# Reading an antibody interface with a RimJ/RimL acetyltransferase

The target is a RimJ/RimL family N-acetyltransferase from *Herbihabitans rhizosphaerae*: MTDGVVTLRRWRAGDADLALRIVLESMDHLRPWMVWAEGYDARAAAEFVATCERNWTSGQTFDYQIVVSDVVVGCASLMRRGDPRGMETGYWLHPAHTGHGYATTAAKALTDEAFRLSTVDSVEIVHEIENHPSEAVPRRLGFTRIGEAKMATPPPVSKDGIGVVWRLERVTAA

The starting binder is an antibody Fv: VH: EVQLQQSGPELVKPGASVKMSCKASGYTNNHYYFNWVKQSHGKSLEWIGRIDFNDGDTFYNQKFKGKATLTVDKSSRTAHMELRSLTSADSALYFCVRSDMIPMKDGAYWGQGTTVTVSS VL: DILLTQSPAILSVSPGERVSFSCRASQSVRNLLHWYQQRTNGSPRLVIKYASKLESGIPSRFSGSGSGTDFTLSINSVESEDIADYYCQQKYNKPSTFGGGTKLEIK

Computed backbone of the complex, before any changes:
Amino acid sequence: MTDGVVTLRRWRAGDADLALRIVLESMDHLRPWMVWAEGYDARAAAEFVATCERNWTSGQTFDYQIVVSDVVVGCASLMRRGDPRGMETGYWLHPAHTGHGYATTAAKALTDEAFRLSTVDSVEIVHEIENHPSEAVPRRLGFTRIGEAKMATPPPVSKDGIGVVWRLERVTAA
Amino acid sequence: EVQLQQSGPELVKPGASVKMSCKASGYTNNHYYFNWVKQSHGKSLEWIGRIDFNDGDTFYNQKFKGKATLTVDKSSRTAHMELRSLTSADSALYFCVRSDMIPMKDGAYWGQGTTVTVSS
Amino acid sequence: DILLTQSPAILSVSPGERVSFSCRASQSVRNLLHWYQQRTNGSPRLVIKYASKLESGIPSRFSGSGSGTDFTLSINSVESEDIADYYCQQKYNKPSTFGGGTKLEIK
């Protein structure tokens, strides 16, 4: 799945060291916002890729590498949540690659993929309420800010664990 | 420390083929590509293509499809490039180049180059 | 293919002067532009990656700037060991391409 330059590539069991190295290079950027980043080590990386394979098989979560010109620049996910007719997309980028539209491109591709499923009526993006820069991607993609919700896994810097929910509805012909 | 050691110079006749090698040492992982770059006598640089060390996946510059063939031997950590149907235009210095899948390790290491001379 | 145009072809400067190398892409390459130094009879050596990131082991007098289509490599105070050819490379789109190079000379 691509836009011609940005490719989304599946995480596989053999990619544990790759996952470890990209997270460690991105640690200072990730730590405030991703609870799983603190203390990330080889065991965490192995657990991540194993979980990616299980979730891919079950259809619960689809985890991708964001790849630009053969370099892994981040991660993107398409996830089922409690609503059987909705999916959520999430992403993060290596700090050297922010500000170049890669997250927007990945999120759009996954949103489009979700809407190819006839059972999916909406896609959501959620970010911690004080993470204002994260508004840019859903805003660019035309998502609507629909409210706030308690985050299941709030970032370490989050005071109240509150996320902003952005939603895009399937557009169907009348 | 990552090092790429390329095979020695080649003097070949027009119409022949040549196969050169690039051996990687100092690597601790398998998540990288061997790239090949041609440097002509006017010092211009042309990217030929790359091969994934781990699974052998290739991408070729269209200009070199049919001219170059890239392979890798994982057990010896050695990449090869074969050039076929050689002409004087193929006389050049050929580099192998590591590109890593990890952003901060990308593009850091070049081999010493292999000179190919196609004599009339 | 993305064309990279480097200018000028030759830069002649005195030791200690600031020098700038230009690379212009025929279409956006975002931040995926790298700069290399190649001394006579040497292999290219990476100097700047991702437009602006200084490669480990490269003196701090080197810097890079730009995004999209216009990129600059700068040397703040040129030294004699900086005599070399300098190339830009884009890795945004395949095939990857290089500029034609700029030769740095010291007068």

The site spans a helical stretch of the target (Asp17, Leu18, Arg21, Ile22, Glu25), two strands and their connecting turn (Val68 to Val72), and a loop carrying His94, Ala96, His97 and His100 that leads into Tyr102. Target Val5, Arg9 and Arg12 also belong to it.

Binder residues are marked heavy or light, and numbering is sequential along each chain. All structures and binding outcomes here come from computation, not experiment.

## The heavy-chain loops

Heavy Tyr33, in CDR-H1, rests against target Asp70. What does heavy Y33H do?

The edit is predicted to be neutral, so the starting design remains the current lead. Histidine still meets Asp70, although heavy Ile102 loses contact with target Ile22. A smaller polar ring apparently serves about as well here.

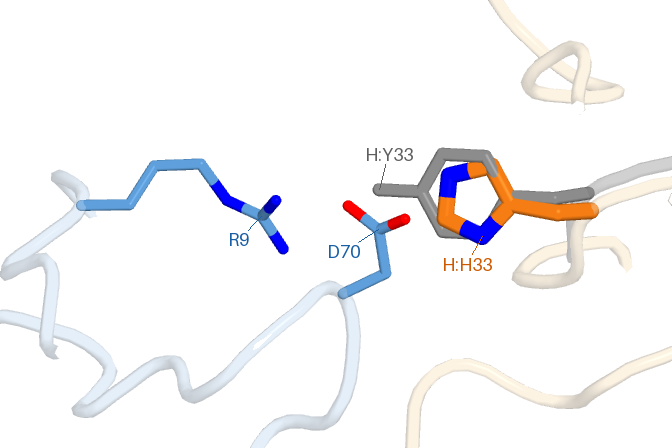
Heavy Y33H, with the old side chain in gray, the new one in orange, and target Arg9 and Asp70 in blue. These views use one predicted model apiece and draw its polar contacts as dashes; the text goes by what most predictions agree on, which may be fewer bonds.

Heavy Met104, in CDR-H3, touches target Glu25 and His94, and its backbone hydrogen-bonds to Glu25. How does heavy M104K fare?

It is predicted to stabilize the complex and is carried forward. Lysine keeps both Glu25 contacts and gives up His94. Elsewhere, heavy Tyr33 gains a hydrogen bond to target Asp70, and a like-charge approach between heavy Arg98 and target Arg21 disappears. A positive charge probably suits the acidic Glu25, though no salt bridge appears.

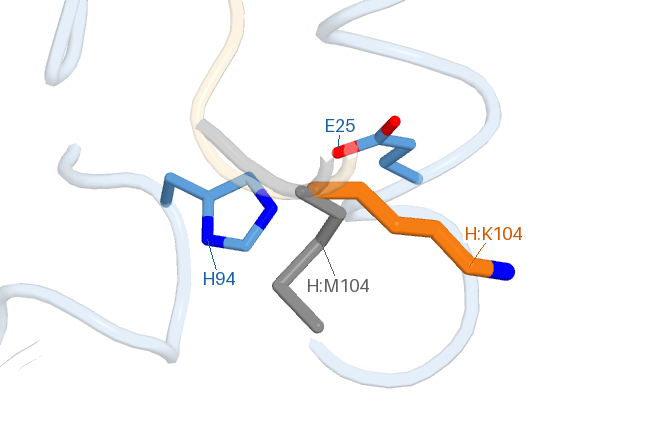
Heavy M104K beside target Glu25 and His94.

## The light-chain loops

Light Arg30, in CDR-L1, forms a salt bridge with target Asp3, hydrogen-bonds to the backbone of target His100, and lies against His100 and Tyr102. What follows from light R30N?

Predicted binding is about the same, and the current lead stays. Asparagine loses the salt bridge but touches His100 and hydrogen-bonds to Tyr102. Light Asn31 loses hydrogen bonds while CDR-H3 gains packing, so the changes may offset one another.

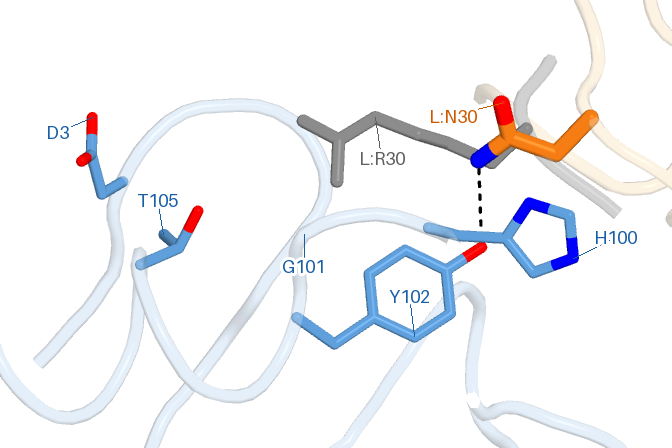
Light R30N with target Asp3, His100 and Tyr102.

Light Tyr92, in CDR-L3, sits against target Val5 and Val68. What happens when light Y92F removes its hydroxyl?

The modelled interaction gets weaker. Phenylalanine keeps Val5 but loses Val68, and neighboring light Asn93 comes away from Val5. The tyrosine shows no hydrogen bond to the target, so its hydroxyl may instead add reach or help position the loop.

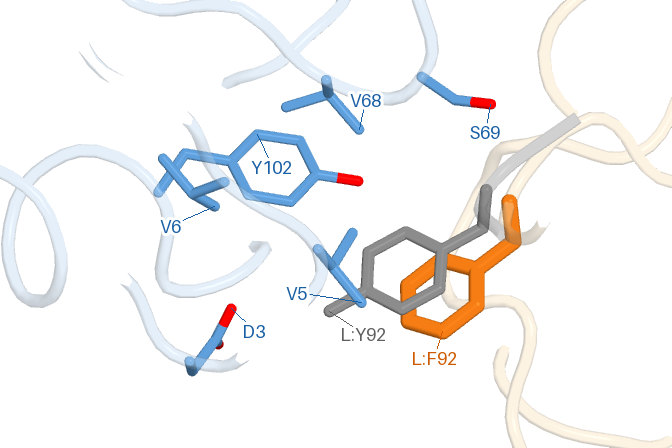
Light Y92F with target Val5, Val68 and Ser69.

Heavy Gly107 makes no lasting target contact. Light Asn31 touches target His100 and hydrogen-bonds to target His97, Tyr102 and the Ala96 backbone. What comes of heavy G107Q + light N31Y?

The pair is predicted to be neutral and is not kept. The glutamine finds no steady partner. The tyrosine loses the Ala96 bond, retains the other contacts and adds packing against Tyr102. The site seems to have room for a ring, but this trial cannot separate the two edits.

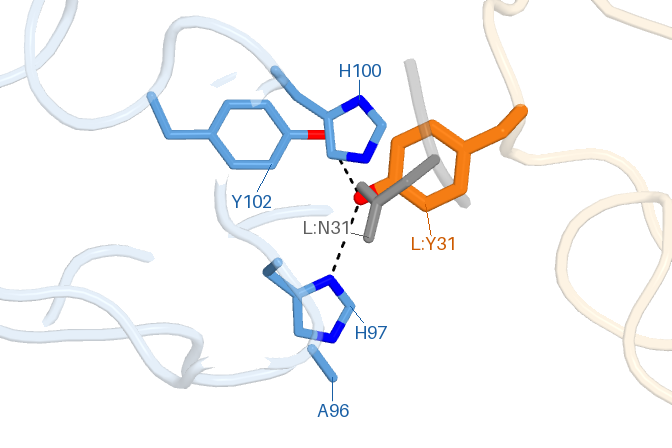
Light N31Y among target Ala96, His97, His100 and Tyr102.

## Heavy-chain contacts with the helix and turn

Heavy His31 touches target Leu18, while heavy Tyr32 has no consistent target contact. What is the effect of heavy H31F + Y32F?

Together they are predicted to strengthen binding, and both enter the current lead. Heavy Phe31 covers target Asp17 as well as Leu18, while heavy Phe32 stays out of steady contact. Heavy Pro103 gains target Ile22 and Val71, and heavy Tyr33 moves its hydrogen bond from target Asp70 to Arg9. A nonpolar ring on the helix is a plausible cause, but neither edit is tested alone.

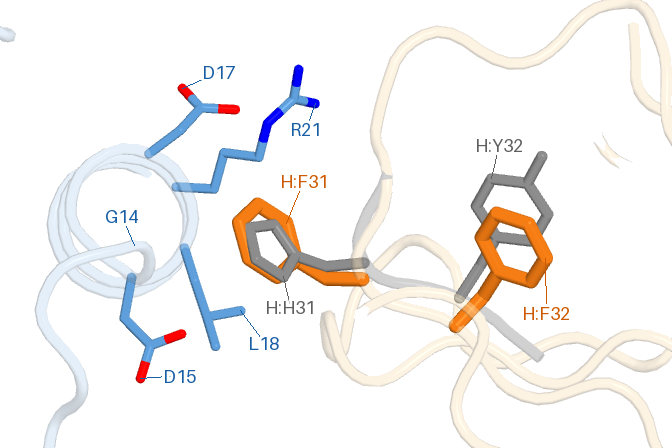
Heavy H31F + Y32F near target Asp15, Asp17, Leu18 and Arg21.

Heavy Asp100 pairs with target Arg21 in the starting design, but now only grazes target Asp70 and Val71. How does the complex respond to heavy D100K?

The edit is predicted to be strongly deleterious. The variant cannot be placed reliably on the target, so there are no new contacts to interpret. Lysine may disturb the shape of CDR-H3 or its charge balance, since heavy Arg98 and Lys104 are already positive.

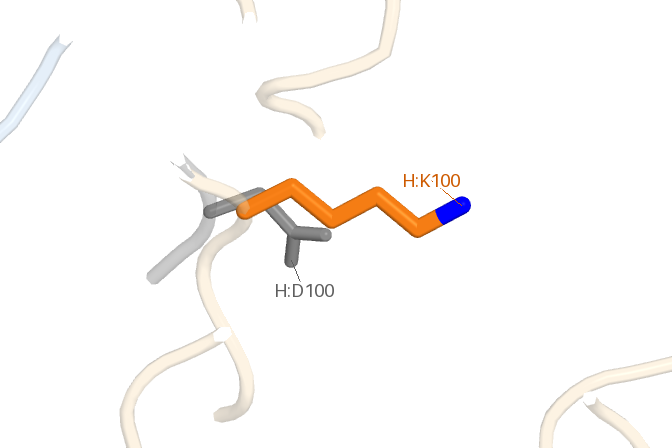
Heavy D100K, with no target residue near enough to draw.

Heavy Arg50, in CDR-H2, makes a salt bridge with target Asp70. What does heavy R50E bring?

It is predicted to destabilize the complex greatly, and no dependable binding arrangement emerges. The likely reason is that glutamate turns an attraction into a repulsion at Asp70, which heavy Tyr33 also contacts.

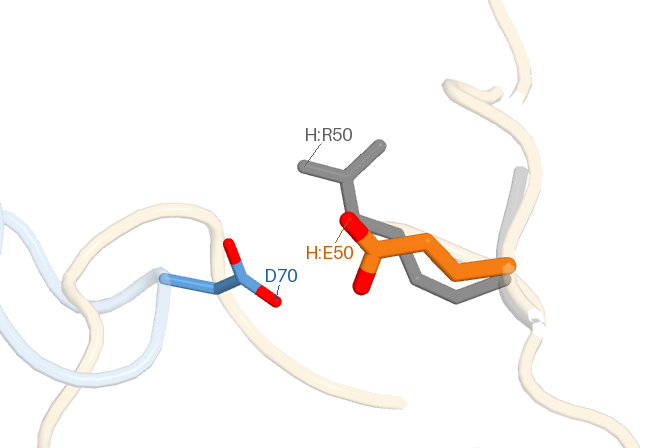
Heavy R50E laid onto the earlier design's pose, beside target Asp70.

Heavy Phe31 lies across target Asp17 and Leu18. How does the branched side chain of heavy F31I compare?

The edit is predicted to weaken binding. Isoleucine reaches both residues, but heavy Met101 loses its contact with Leu18. Hydrophobicity alone seems insufficient, and a flat ring may fit this surface better.

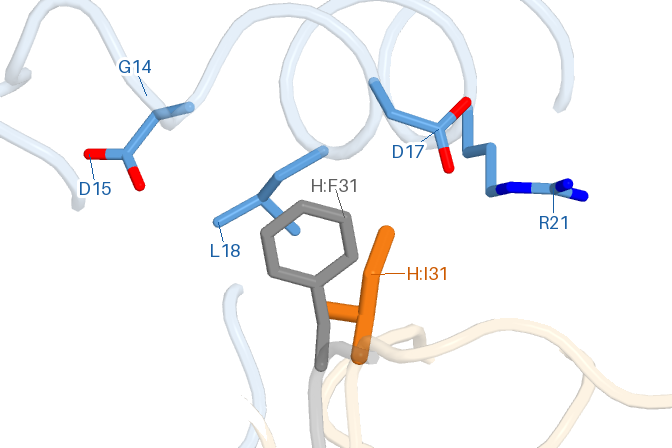
Heavy F31I with target Asp17, Leu18 and Arg21.

Heavy Pro103 nestles among target Ile22, Val71, His94 and His97. What results from heavy P103L?

The modelled interaction gets much weaker. Leucine keeps only His94, and heavy Met101 again leaves target Leu18. Proline's compact ring restricts the backbone, so it probably both fits this hollow and shapes the loop around it.

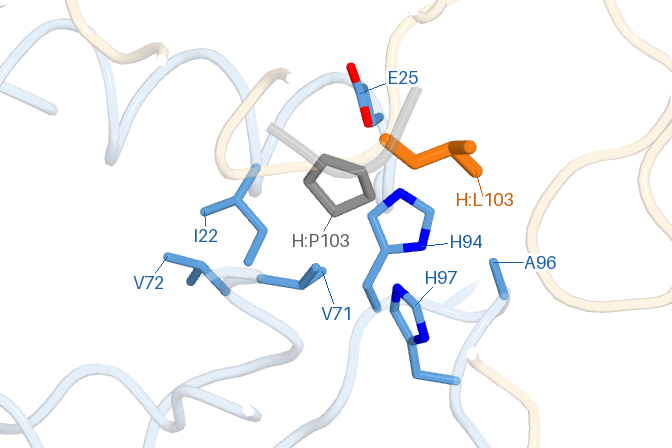
Heavy P103L among target Ile22, Val71, His94 and His97.

Heavy Asp100 still only brushes target Asp70 and Val71. What if heavy D100N removes its charge while keeping its size?

This is predicted to be deleterious, though less so than lysine. Asparagine makes the same marginal contacts, while heavy Met101 loses target Leu18 and light Asn31 and Lys53 lose hydrogen bonds. Direct contacts do not explain the result, but the order of acidic, then neutral, then basic suggests that negative charge matters here.

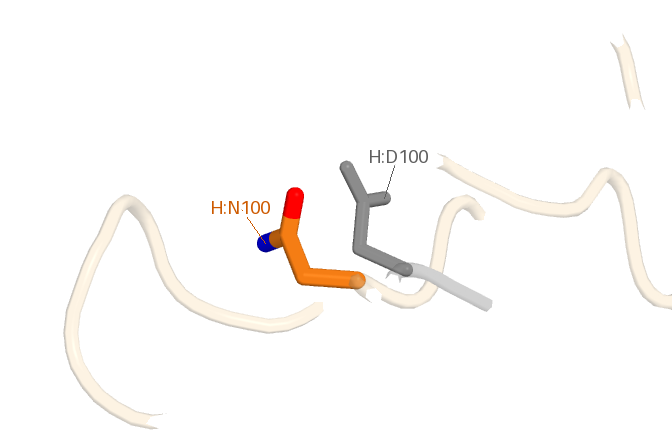
Heavy D100N, with no target residue within drawing range.

With heavy Phe31 still covering target Asp17 and Leu18, what does the flexible side chain of heavy F31M do?

It is predicted to weaken binding sharply. Methionine holds Leu18 but loses Asp17. Alongside the isoleucine trial, this suggests that the helix favors a broad, rigid ring over an aliphatic chain.

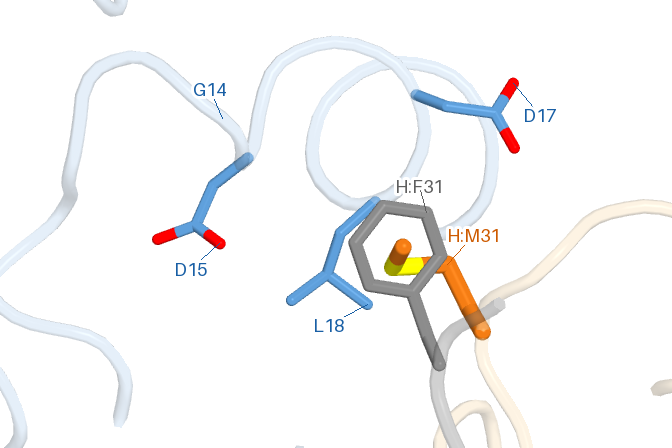
Heavy F31M near target Gly14, Asp15, Asp17 and Leu18.

Heavy Lys104 leans on target Glu25 and hydrogen-bonds to it through the backbone. What happens when heavy K104M restores the original residue in the current lead?

The reversal is predicted to destabilize the complex markedly. Methionine keeps the Glu25 contacts and regains target His94, but heavy Tyr33, Met101 and Pro103 lose target Arg9, Leu18 and Ile22, respectively. Lysine is thus favored in both backgrounds, perhaps because its charge helps seat the loop.

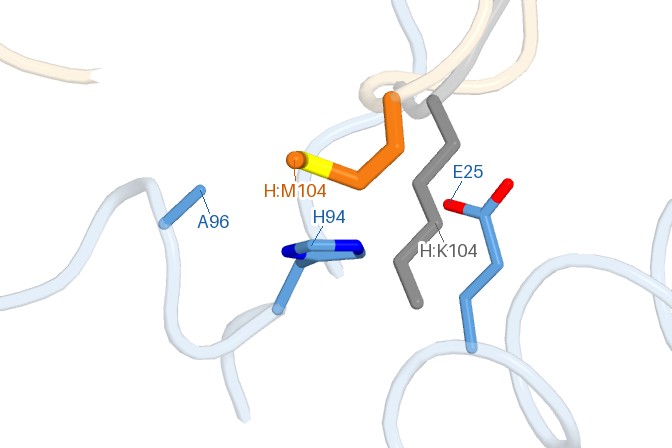
Heavy K104M with target Glu25, His94 and Ala96.

## Around target Tyr102 and Asp70

Light Arg30 now makes only a hydrogen bond to the backbone of target His100. How does light R30I fare?

It is predicted to be beneficial and joins the current lead. Isoleucine exchanges that bond for packing against target Tyr102, while light Lys53 loses its bond to the target Ala96 backbone. Since asparagine is about neutral in an earlier background, the gain probably reflects nonpolar contact with the ring more than removal of charge.

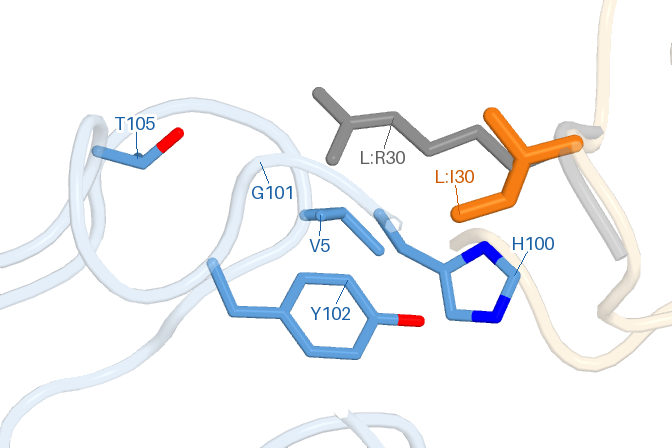
Light R30I with target Val5, His100 and Tyr102.

Heavy Tyr33 hydrogen-bonds to target Arg9 and rests on target Asp70. What follows from heavy Y33D?

The modelled interaction gets far weaker, and the binder's placement becomes uncertain. Aspartate could in principle pair with Arg9, but it also brings negative charge toward Asp70. Given the earlier tolerance of histidine, repulsion, loss of the ring or both may be responsible.

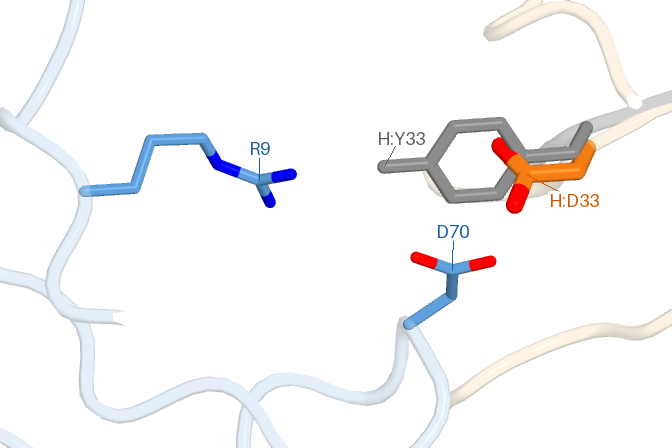
Heavy Y33D laid onto the earlier design's pose, with target Arg9 and Asp70.

Heavy Arg50 pairs with target Asp70, and light Tyr92 now touches only target Val5. What does heavy R50K + light Y92R do?

The combination is predicted to weaken binding. Lysine preserves the salt bridge and arginine still meets Val5, but heavy Ile102, Pro103 and Asp106 lose target Leu18, His97 and Val71, respectively. The edits may shift how CDR-H3 sits, though neither can be blamed individually.

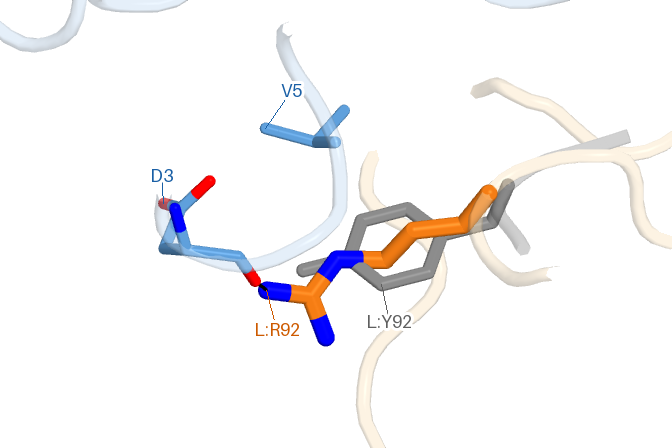
Light Y92R beside target Asp3 and Val5.

## The whole interface

The best design carries heavy H31F + Y32F + M104K and light R30I, and is predicted to bind far more strongly than the start: VH: EVQLQQSGPELVKPGASVKMSCKASGYTNNFFYFNWVKQSHGKSLEWIGRIDFNDGDTFYNQKFKGKATLTVDKSSRTAHMELRSLTSADSALYFCVRSDMIPKKDGAYWGQGTTVTVSS VL: DILLTQSPAILSVSPGERVSFSCRASQSVINLLHWYQQRTNGSPRLVIKYASKLESGIPSRFSGSGSGTDFTLSINSVESEDIADYYCQQKYNKPSTFGGGTKLEIK

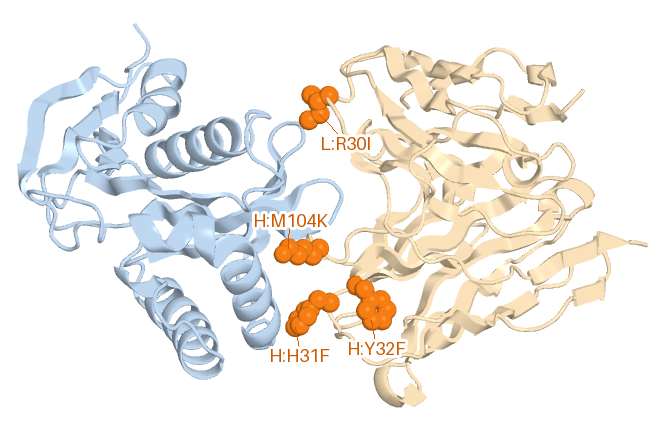
The final complex, with the target in pale blue, the binder in pale orange and side chains that differ from the start as orange spheres.

Along the target helix, the predictions favor an aromatic ring at heavy 31 over Asp17 and Leu18, and lysine at heavy 104 beside Glu25. Heavy Pro103 fits between helix, strand and histidine loop. Heavy Met101 and Ile102 cover target Leu18, with Met101 also making a backbone hydrogen bond to target Val72, though neither is tested by an edit.

Around target Asp70, they favor a positive residue at heavy 50 and a polar ring at heavy 33. Untested salt bridges also join light Lys94 to target Asp70, and heavy Asp52 and Asp55 to target Arg12. On the light chain, the predictions prefer nonpolar isoleucine at 30 against target Tyr102 and tyrosine at 92 against target Val5.

They disfavor acids at heavy 33 or 50, aliphatic replacements for heavy Phe31, leucine at heavy 103, methionine at heavy 104 and phenylalanine at light 92. They also disfavor neutralizing or reversing the charge of heavy Asp100, however little it touches the target.